Engineer: Which surface of the target does this nanobody cover? The target is the Clp protease adapter protein ClpS from Verrucomicrobiota.

Target sequence: MAVAQLTSPEVVKEESVEDKVKEAFDQLWGVIVWNDPINLMSYVVYVFQRVLKMSKQDATRHMLEVHNKGKSMVAKETKEKAELLVHQLQGFGLQATMEKT

Starting nanobody: EVQLVESGGGVVQPGGSLRLSCAASGFTFSDSIMYWYRQAAGIERELIASIDEGGSTWYADSVKGRFTISRDNSENTMYLQMNSLRAEDTGLYYCVKVDDDDFILWLYDDGIHWGQGTLVTVSS

Predicted starting complex, target first:
Amino acid sequence: MAVAQLTSPEVVKEESVEDKVKEAFDQLWGVIVWNDPINLMSYVVYVFQRVLKMSKQDATRHMLEVHNKGKSMVAKETKEKAELLVHQLQGFGLQATMEKT
Amino acid sequence: EVQLVESGGGVVQPGGSLRLSCAASGFTFSDSIMYWYRQAAGIERELIASIDEGGSTWYADSVKGRFTISRDNSENTMYLQMNSLRAEDTGLYYCVKVDDDDFILWLYDDGIHWGQGTLVTVSS
Repeated sequence: MAVAQLTSPEVVKEESVEDKVKEAFDQLWGVIVWNDPINLMSYVVYVFQRVLKMSKQDATRHMLEVHNKGKSMVAKETKEKAELLVHQLQGFGLQATMEKT
Repeated sequence: EVQLVESGGGVVQPGGSLRLSCAASGFTFSDSIMYWYRQAAGIERELIASIDEGGSTWYADSVKGRFTISRDNSENTMYLQMNSLRAEDTGLYYCVKVDDDDFILWLYDDGIHWGQGTLVTVSS
């Protein structure tokens, strides 16, 4: 006996509020590190590896971008995570900011 | 002293291919991360590819899928295979090495070693 279980009625989500919340949570913020001639390039690479968990290759690439172009976007994160990263980078003496992407 | 000598540039038609070489000396090549930059007239230099000591690669979006970086540690040489060349790939191509132990307070150029470059011209 194959009982065809009635499919549950499709639940109509009350999505107007939840959809707006989801769209807000999908907004990402870019974490920007700015050129600072006081900091050694090797120190900048170390901080990128420690704070942003980059490979040495990726950290060096971003450091070179900071050196050559004056800034680099080193992360894209939720607002709360980007704020944390900016504060951590600033705590290591780097000039860091964040902006909506 | 660090020496980087690029070769393999030339004139090609759009859609063509070139292979660039970078001969390296004065440091332990097999332990170093190596980089390719390019510079078109009137534009700032662009980092286009890199390869680490273990062979892991990175590519800029502008060249991804068309260019392949590689290295031969036994010959202290890095390569850039460039396929499907476009007019916007025209420029001077540089091999670059960045020092690992730069604790000296510095000028911006300390610790970044550039070759003289090799010219690539893509013209129809």

Analyst: It covers a helical face running from target Lys56 to Asn68, plus the loop from Asn35 to Leu40 and neighbouring Met41. Numbering is sequential along each chain, without an antibody scheme. All structures and changes in binding here are computed, not measured.

Engineer: The first trial is S50F+D100N. Binder Ser50 hydrogen-bonds to target Gln57, and binder Asp100 forms a salt bridge with target Lys56. Does the pair weaken binding?

Analyst: Yes, predicted binding falls sharply, so the starting design remains the current lead. No reliable pose emerges. Phenylalanine may crowd a polar contact while asparagine removes a charge, but their effects cannot be separated.

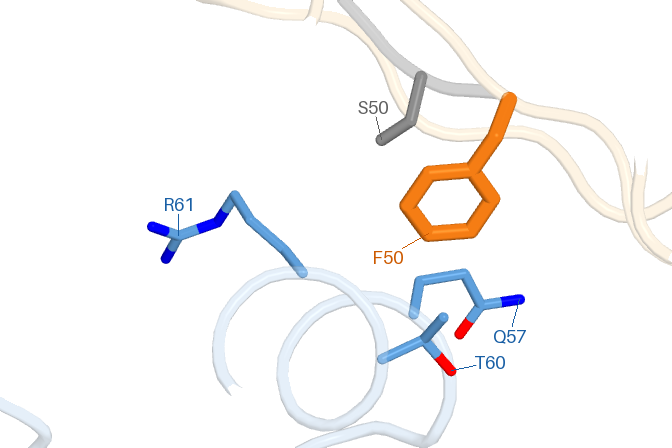
S50F beside target Gln57, Thr60 and Arg61, with the old side chain gray, the new one orange and target residues blue. Dashes in these pictures mark polar contacts in a single prediction; the text counts only contacts that most of the models share.

Engineer: Binder Phe103 only grazes target Leu40. Does F103D hurt or help?

Analyst: It helps in the prediction and becomes the current lead. Aspartate grazes the same residue, but binder Trp106 gains packing on target Asn35 and a hydrogen bond to the target's Met63 backbone. Removing a poorly used ring may let the CDR3 loop settle better.

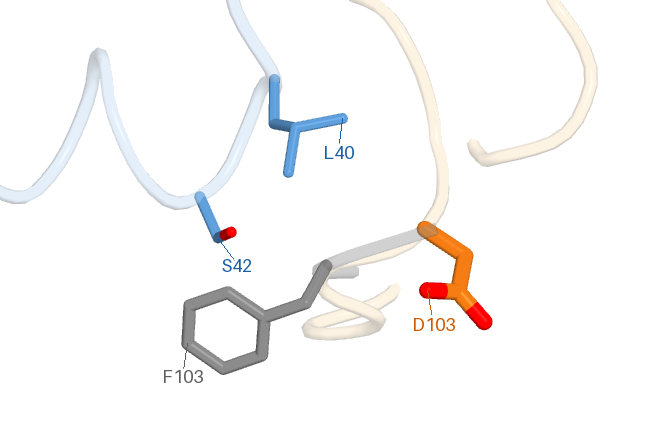
F103D near target Leu40 and Ser42.

Engineer: Binder Tyr35 rests on target Thr60 and Leu64, and binder Asp52 brushes target Gln57. Is binding stronger or weaker with Y35W+D52Y?

Analyst: Much weaker, as modelled, and the binder cannot be placed with confidence. Both mutations add bulk against the helix, which may lack room for one or both.

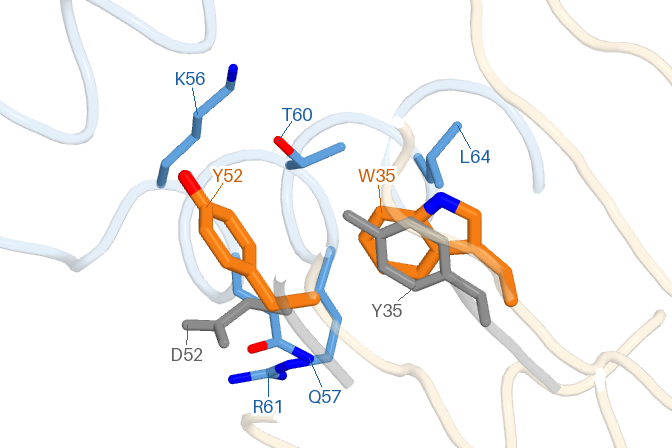
Y35W+D52Y facing target Gln57, Thr60 and Leu64.

Engineer: Binder Trp106 nestles among target residues including Val33, Val44, Met63 and Val66. Does W106F weaken or strengthen the grip?

Analyst: It weakens the predicted grip. Phenylalanine finds no lasting contact, the pose shifts, and binder Ile104 and Leu105 lose their hold on target Met41 and Leu40. The tryptophan seems to anchor this stretch.

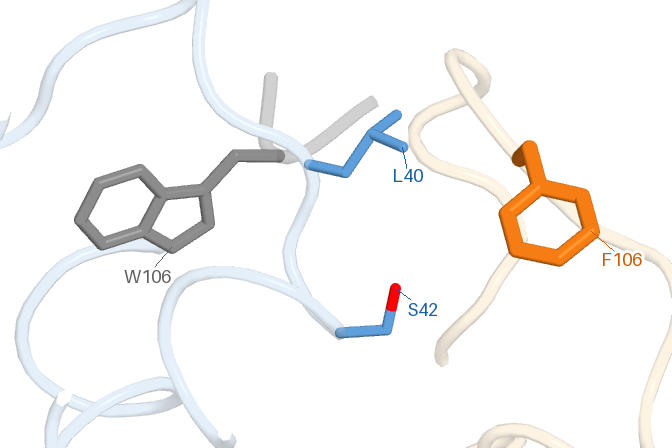
W106F near target Leu40 and Ser42, with the old binder overlaid on the new pose.

Engineer: D103L+W106N replaces that tryptophan and the binder aspartate beside target Leu40. Should I prioritize it?

Analyst: No, expected binding falls. Binder Asn106 touches only target Asn35, Asp36 and Pro37, while the backbone bond to target Met41 passes from binder Ile104 to Leu103. The loop apparently rearranges, and either mutation could contribute.

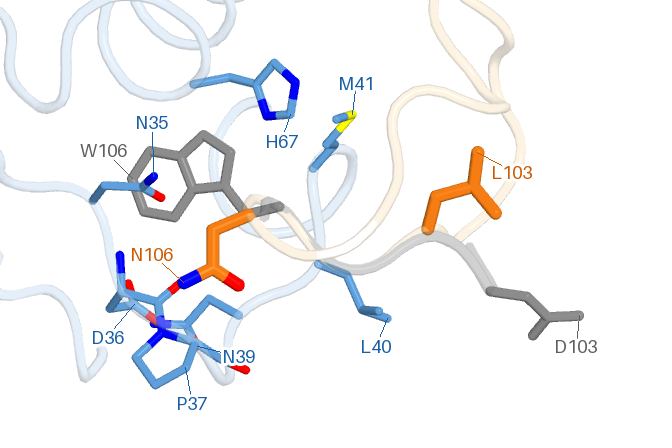
D103L+W106N with target Asn35, Asp36, Pro37 and Met41.

Engineer: Binder Leu107 leans on target Pro37. Does L107S weaken binding?

Analyst: No, it strengthens predicted binding and joins F103D in the current lead. Serine makes only light contacts, but binder Leu105 now reaches target Ile38. Binder Trp106 adds packing on target Trp34 and trades its hydrogen bond to target Met63 for one to Asn35. Losing the leucine may let its neighbours seat better.

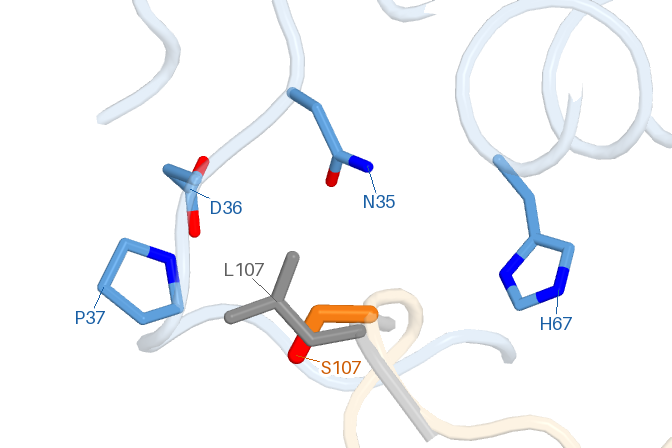
L107S near target Asn35, Asp36, Pro37 and His67.

Engineer: Binder Ile33 lies against target Lys56 and Gln57, while binder Ser107 skims the target loop and His67. Does I33A+S107Q hurt or help?

Analyst: It hurts badly in the prediction. Alanine has no stable contact, glutamine meets target Asp36 and Pro37, and binder Ser50 loses its backbone hydrogen bond to target Gln57. The cost could arise at either site.

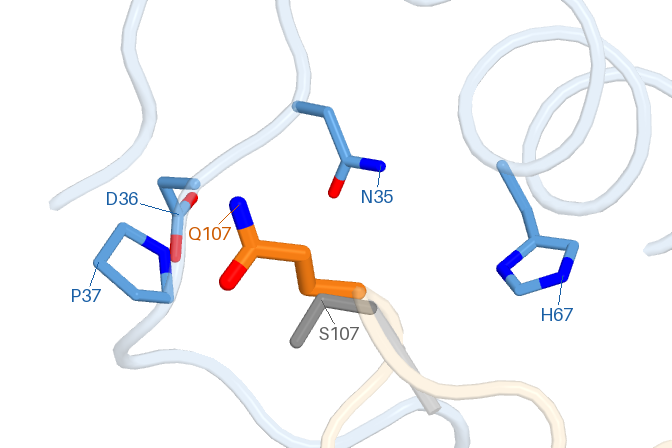
S107Q near target Asn35, Asp36, Pro37 and His67.

Engineer: Binder Trp106 now fills a pocket lined by target Met41, Val44, Met63 and Val66, and hydrogen-bonds to target Asn35 and Asp36. Is W106Y stronger or weaker?

Analyst: Weaker, as computed. Tyrosine keeps most contacts and bonds to the target's Trp34 backbone, but loses the bond to Asn35. A single ring probably fills the pocket less completely.

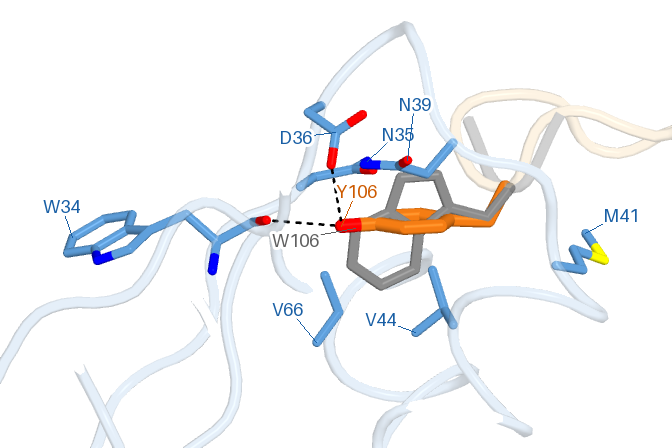
W106Y among target Trp34, Asn35, Asp36, Val44 and Val66.

Engineer: What about W106F on the current lead, replacing the same pocketed tryptophan? Does the grip weaken or strengthen?

Analyst: The modelled grip weakens greatly. Phenylalanine still reaches target Val44, Met63 and Val66, but the hydrogen bonds to Asn35 and Asp36 vanish, and binder Leu105 leaves target Ile38. The pocket seems to reward polar bonding as well as bulk.

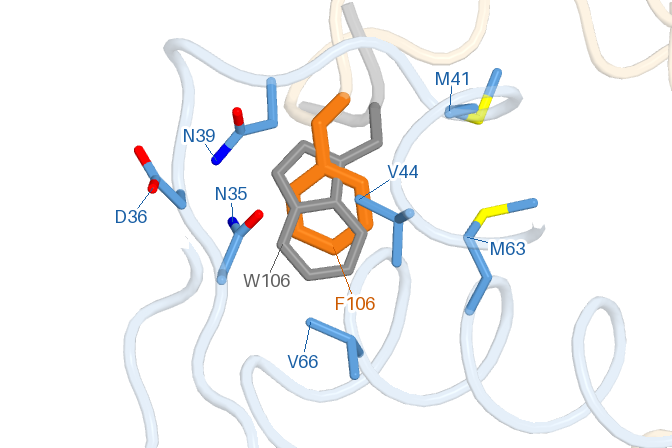
W106F among target Asn35, Val44, Met63 and Val66.

Engineer: Binder Ile104 packs against target Met41 and pairs with its backbone. Is I104A worth prioritizing?

Analyst: Not particularly; predicted binding is about unchanged, and the current lead stays. Alanine loses the packing but keeps the backbone hydrogen bond, suggesting that the side chain adds little.

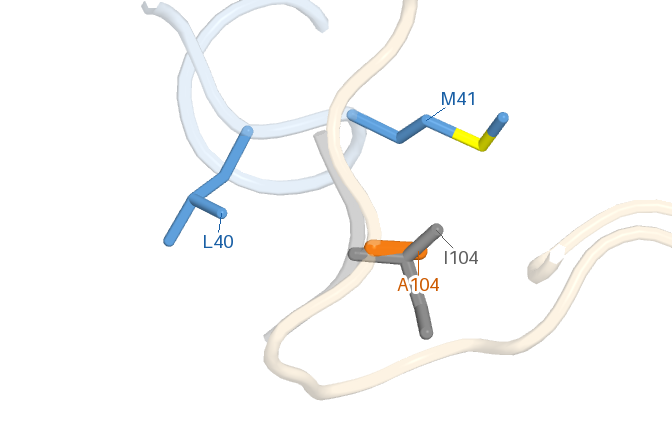
I104A beside target Leu40 and Met41.

Engineer: Binder Asp103 has only a glancing contact with target Leu40. Does D103I weaken binding?

Analyst: No, computed binding looks unaffected, and aspartate is retained. Isoleucine makes the same faint contact. The earlier gain here therefore probably reflects losing phenylalanine more than adding a charge.

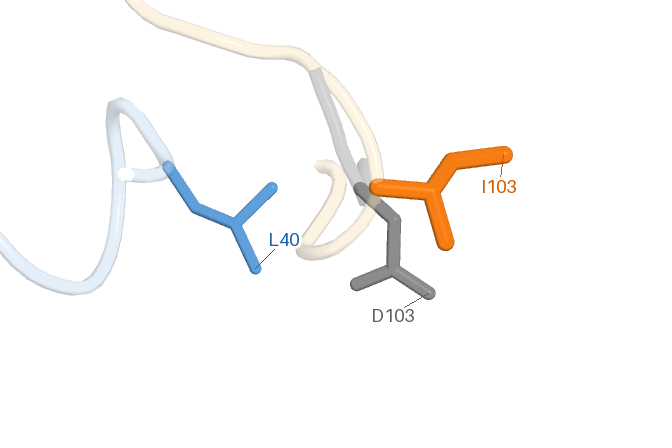
D103I beside target Leu40.

Engineer: I104M+W106F changes the binder residues on target Met41 and in the pocket. Does it hurt or help?

Analyst: It is predicted to hurt severely. Methionine scarcely reaches target Met41, phenylalanine holds no steady contact, and binder Leu105 loses target Ile38 and Leu40. W106F alone is similarly costly, so it could account for the drop.

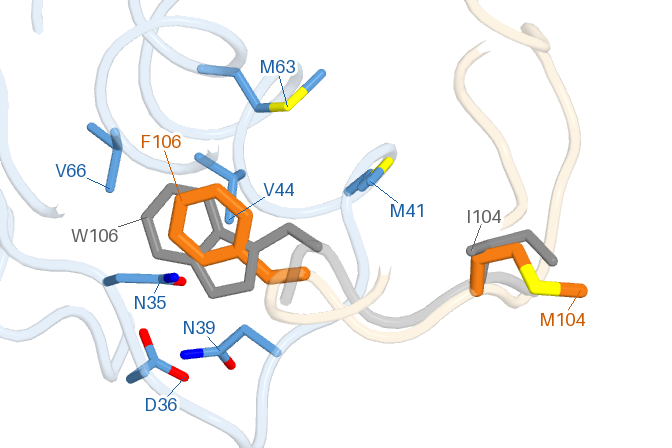
I104M+W106F with target Asn39, Met41, Val44 and Met63.

Engineer: Binder Leu105 covers target Ile38 and Leu40, next to the binder's buried Trp106. Stronger or weaker with L105I+W106F?

Analyst: Far weaker, by prediction. Isoleucine only brushes target Pro37 and Leu40. Phenylalanine occupies the pocket without the bonds to target Asn35 and Asp36, and changing its neighbour apparently fails to compensate.

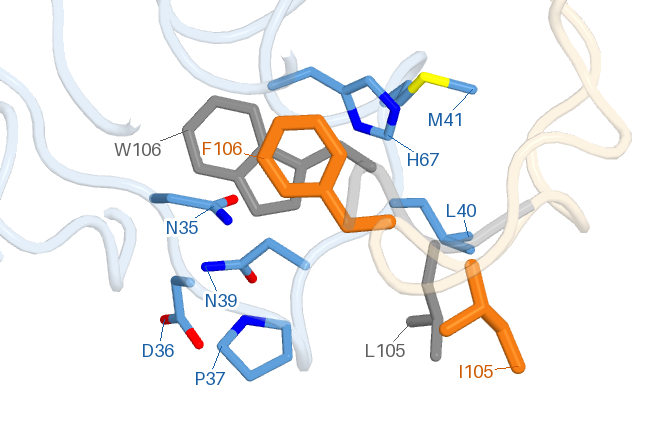
L105I+W106F with target Asn35, Asp36, Pro37 and Leu40.

Engineer: L105A+W106H replaces those same loop and pocket contacts. Does it loosen or tighten the grip?

Analyst: It loosens the predicted grip. Neither new residue keeps a contact, and the binder shifts, losing hydrogen bonds from its Ile104 to target Met41 and its Asp109 to target His67. The two smaller side chains may be unable to hold CDR3 in place.

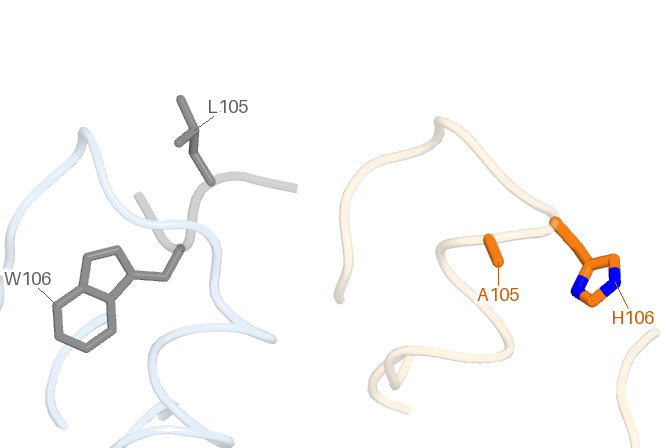
L105A+W106H, with the old binder overlaid on the new pose.

Engineer: Binder Ser107 lightly touches target Asn35, Asp36, Pro37 and His67. Should S107H be a priority?

Analyst: There is no particular reason; expected binding is about equal, so serine stays. Histidine rests on target Pro37, as leucine does in the starting sequence's Leu107 variants, so small size alone seems not to explain serine's advantage over leucine.

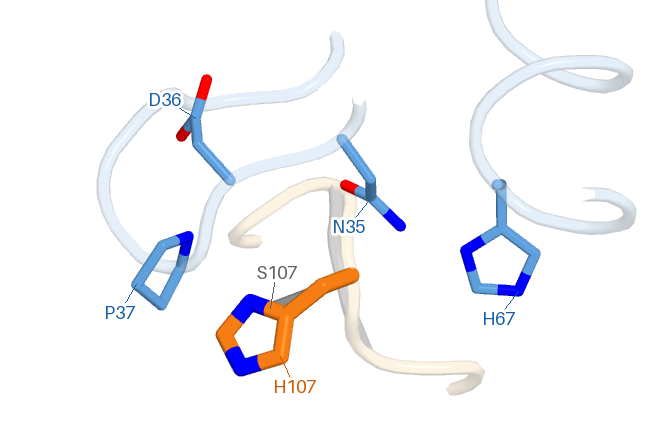
S107H near target Asn35, Asp36, Pro37 and His67.

Engineer: Does W106T weaken binding, taking the binder's large ring away from target Val44, Met63 and Val66?

Analyst: Yes, by a large predicted margin. Threonine makes no persistent contact, and other binder residues lose bonds to target Met41 and His67 and packing on Ile38. It is probably too short to anchor the loop.

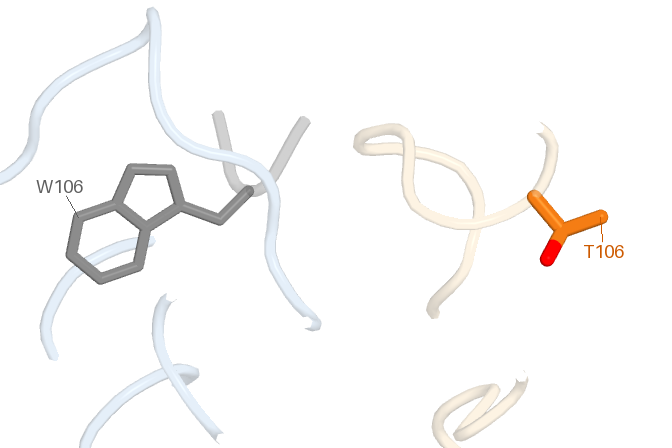
W106T, with the old binder overlaid on the new pose.

Engineer: Binder Asp99 grazes target Met41, and binder Leu105 lies on target Ile38 and Leu40. Does D99S+L105P hurt or help?

Analyst: It helps predicted binding, and both mutations enter the current lead. Serine has no steady contact, while proline keeps target Leu40. Binder Val98 gains target Met63, and the binder's Asp102 backbone bonds to target Ser42, although the salt bridge to target Lys56 disappears. Proline may stiffen a favorable loop shape, but neither mutation can be credited alone.

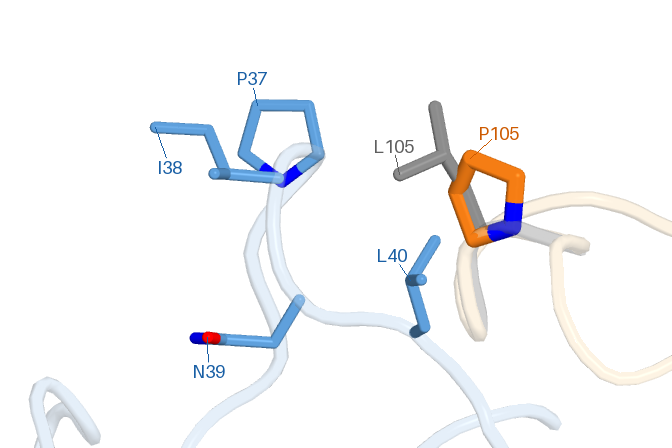
L105P beside target Pro37, Ile38, Asn39 and Leu40.

Engineer: Binder Ile33 still sits against target Lys56 and Gln57. Does I33E weaken or strengthen the grip?

Analyst: Neither; the modelled grip is essentially unchanged, and isoleucine stays. Glutamate just brushes target Gln57, forming no salt bridge. Elsewhere, some packing on target Gln57 and Thr60 and a bond to Asn35 are lost, while binder Trp106 gains target Val33. These contacts do not clearly explain the tie.

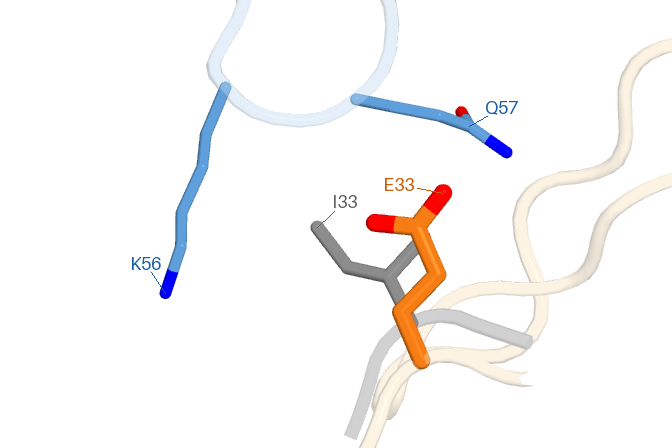
I33E beside target Lys56 and Gln57.

Engineer: W106S+S107I replaces the binder's pocket tryptophan and its serine skimming target Pro37. Should I prioritize it?

Analyst: No, predicted binding drops steeply. Serine bonds to the target backbone at Asp36 and Asn39, isoleucine meets target Pro37, and the salt bridge to target Lys56 returns. However, binder Val98 and Asp102 lose their new contacts. The emptied pocket is a likely cause, though the pair does not isolate it.

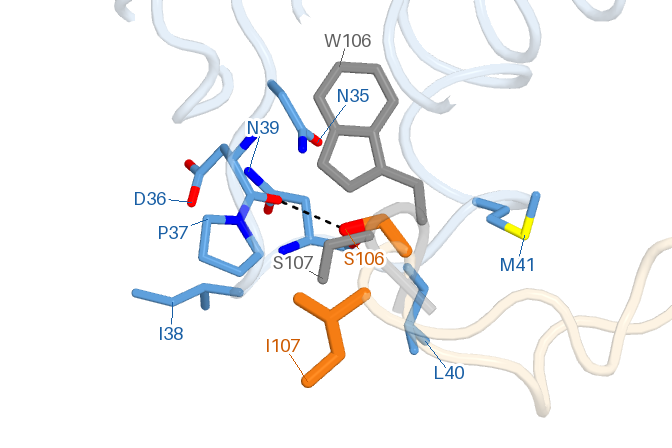
W106S+S107I with target Asp36, Pro37, Asn39 and Leu40.

Engineer: Which design ranks best overall?

Analyst: The one carrying D99S+F103D+L105P+L107S, which is predicted to bind far better than the start.

Its sequence: EVQLVESGGGVVQPGGSLRLSCAASGFTFSDSIMYWYRQAAGIERELIASIDEGGSTWYADSVKGRFTISRDNSENTMYLQMNSLRAEDTGLYYCVKVSDDDDIPWSYDDGIHWGQGTLVTVSS

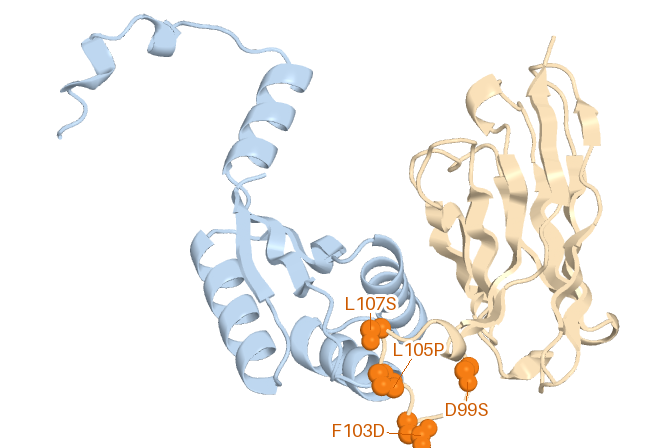
The whole final complex, with the target pale blue, the binder pale orange and side chains differing from the start as orange spheres.

Engineer: What does this target want from a binder?

Analyst: Above all, the predictions favor tryptophan at binder position 106, filling the hydrophobic pocket of target Met41, Val44, Met63 and Val66 while hydrogen-bonding to the adjoining loop. Every variant replacing it fares worse, even with another aromatic ring.

Around it, they favor a CDR3 whose backbone can bond to target Asn39, Met41 and Ser42, with binder Pro105 and Ser99 taken together. Binder position 103 accepts aspartate or isoleucine, 104 isoleucine or alanine, and 107 serine or histidine. Phe103 and Leu107 are less favored.

On the helix, the best model has binder Tyr35, Tyr37, Val98 and Ile112 around target Leu64, binder Leu47 and Trp58 against target Arg61, and small, polar binder Ser50 bonded to target Gln57. The salt bridge to target Lys56 appears dispensable. The predictions argue against I33A+S107Q and the bulkier pairs S50F+D100N and Y35W+D52Y, without showing which member of each is responsible.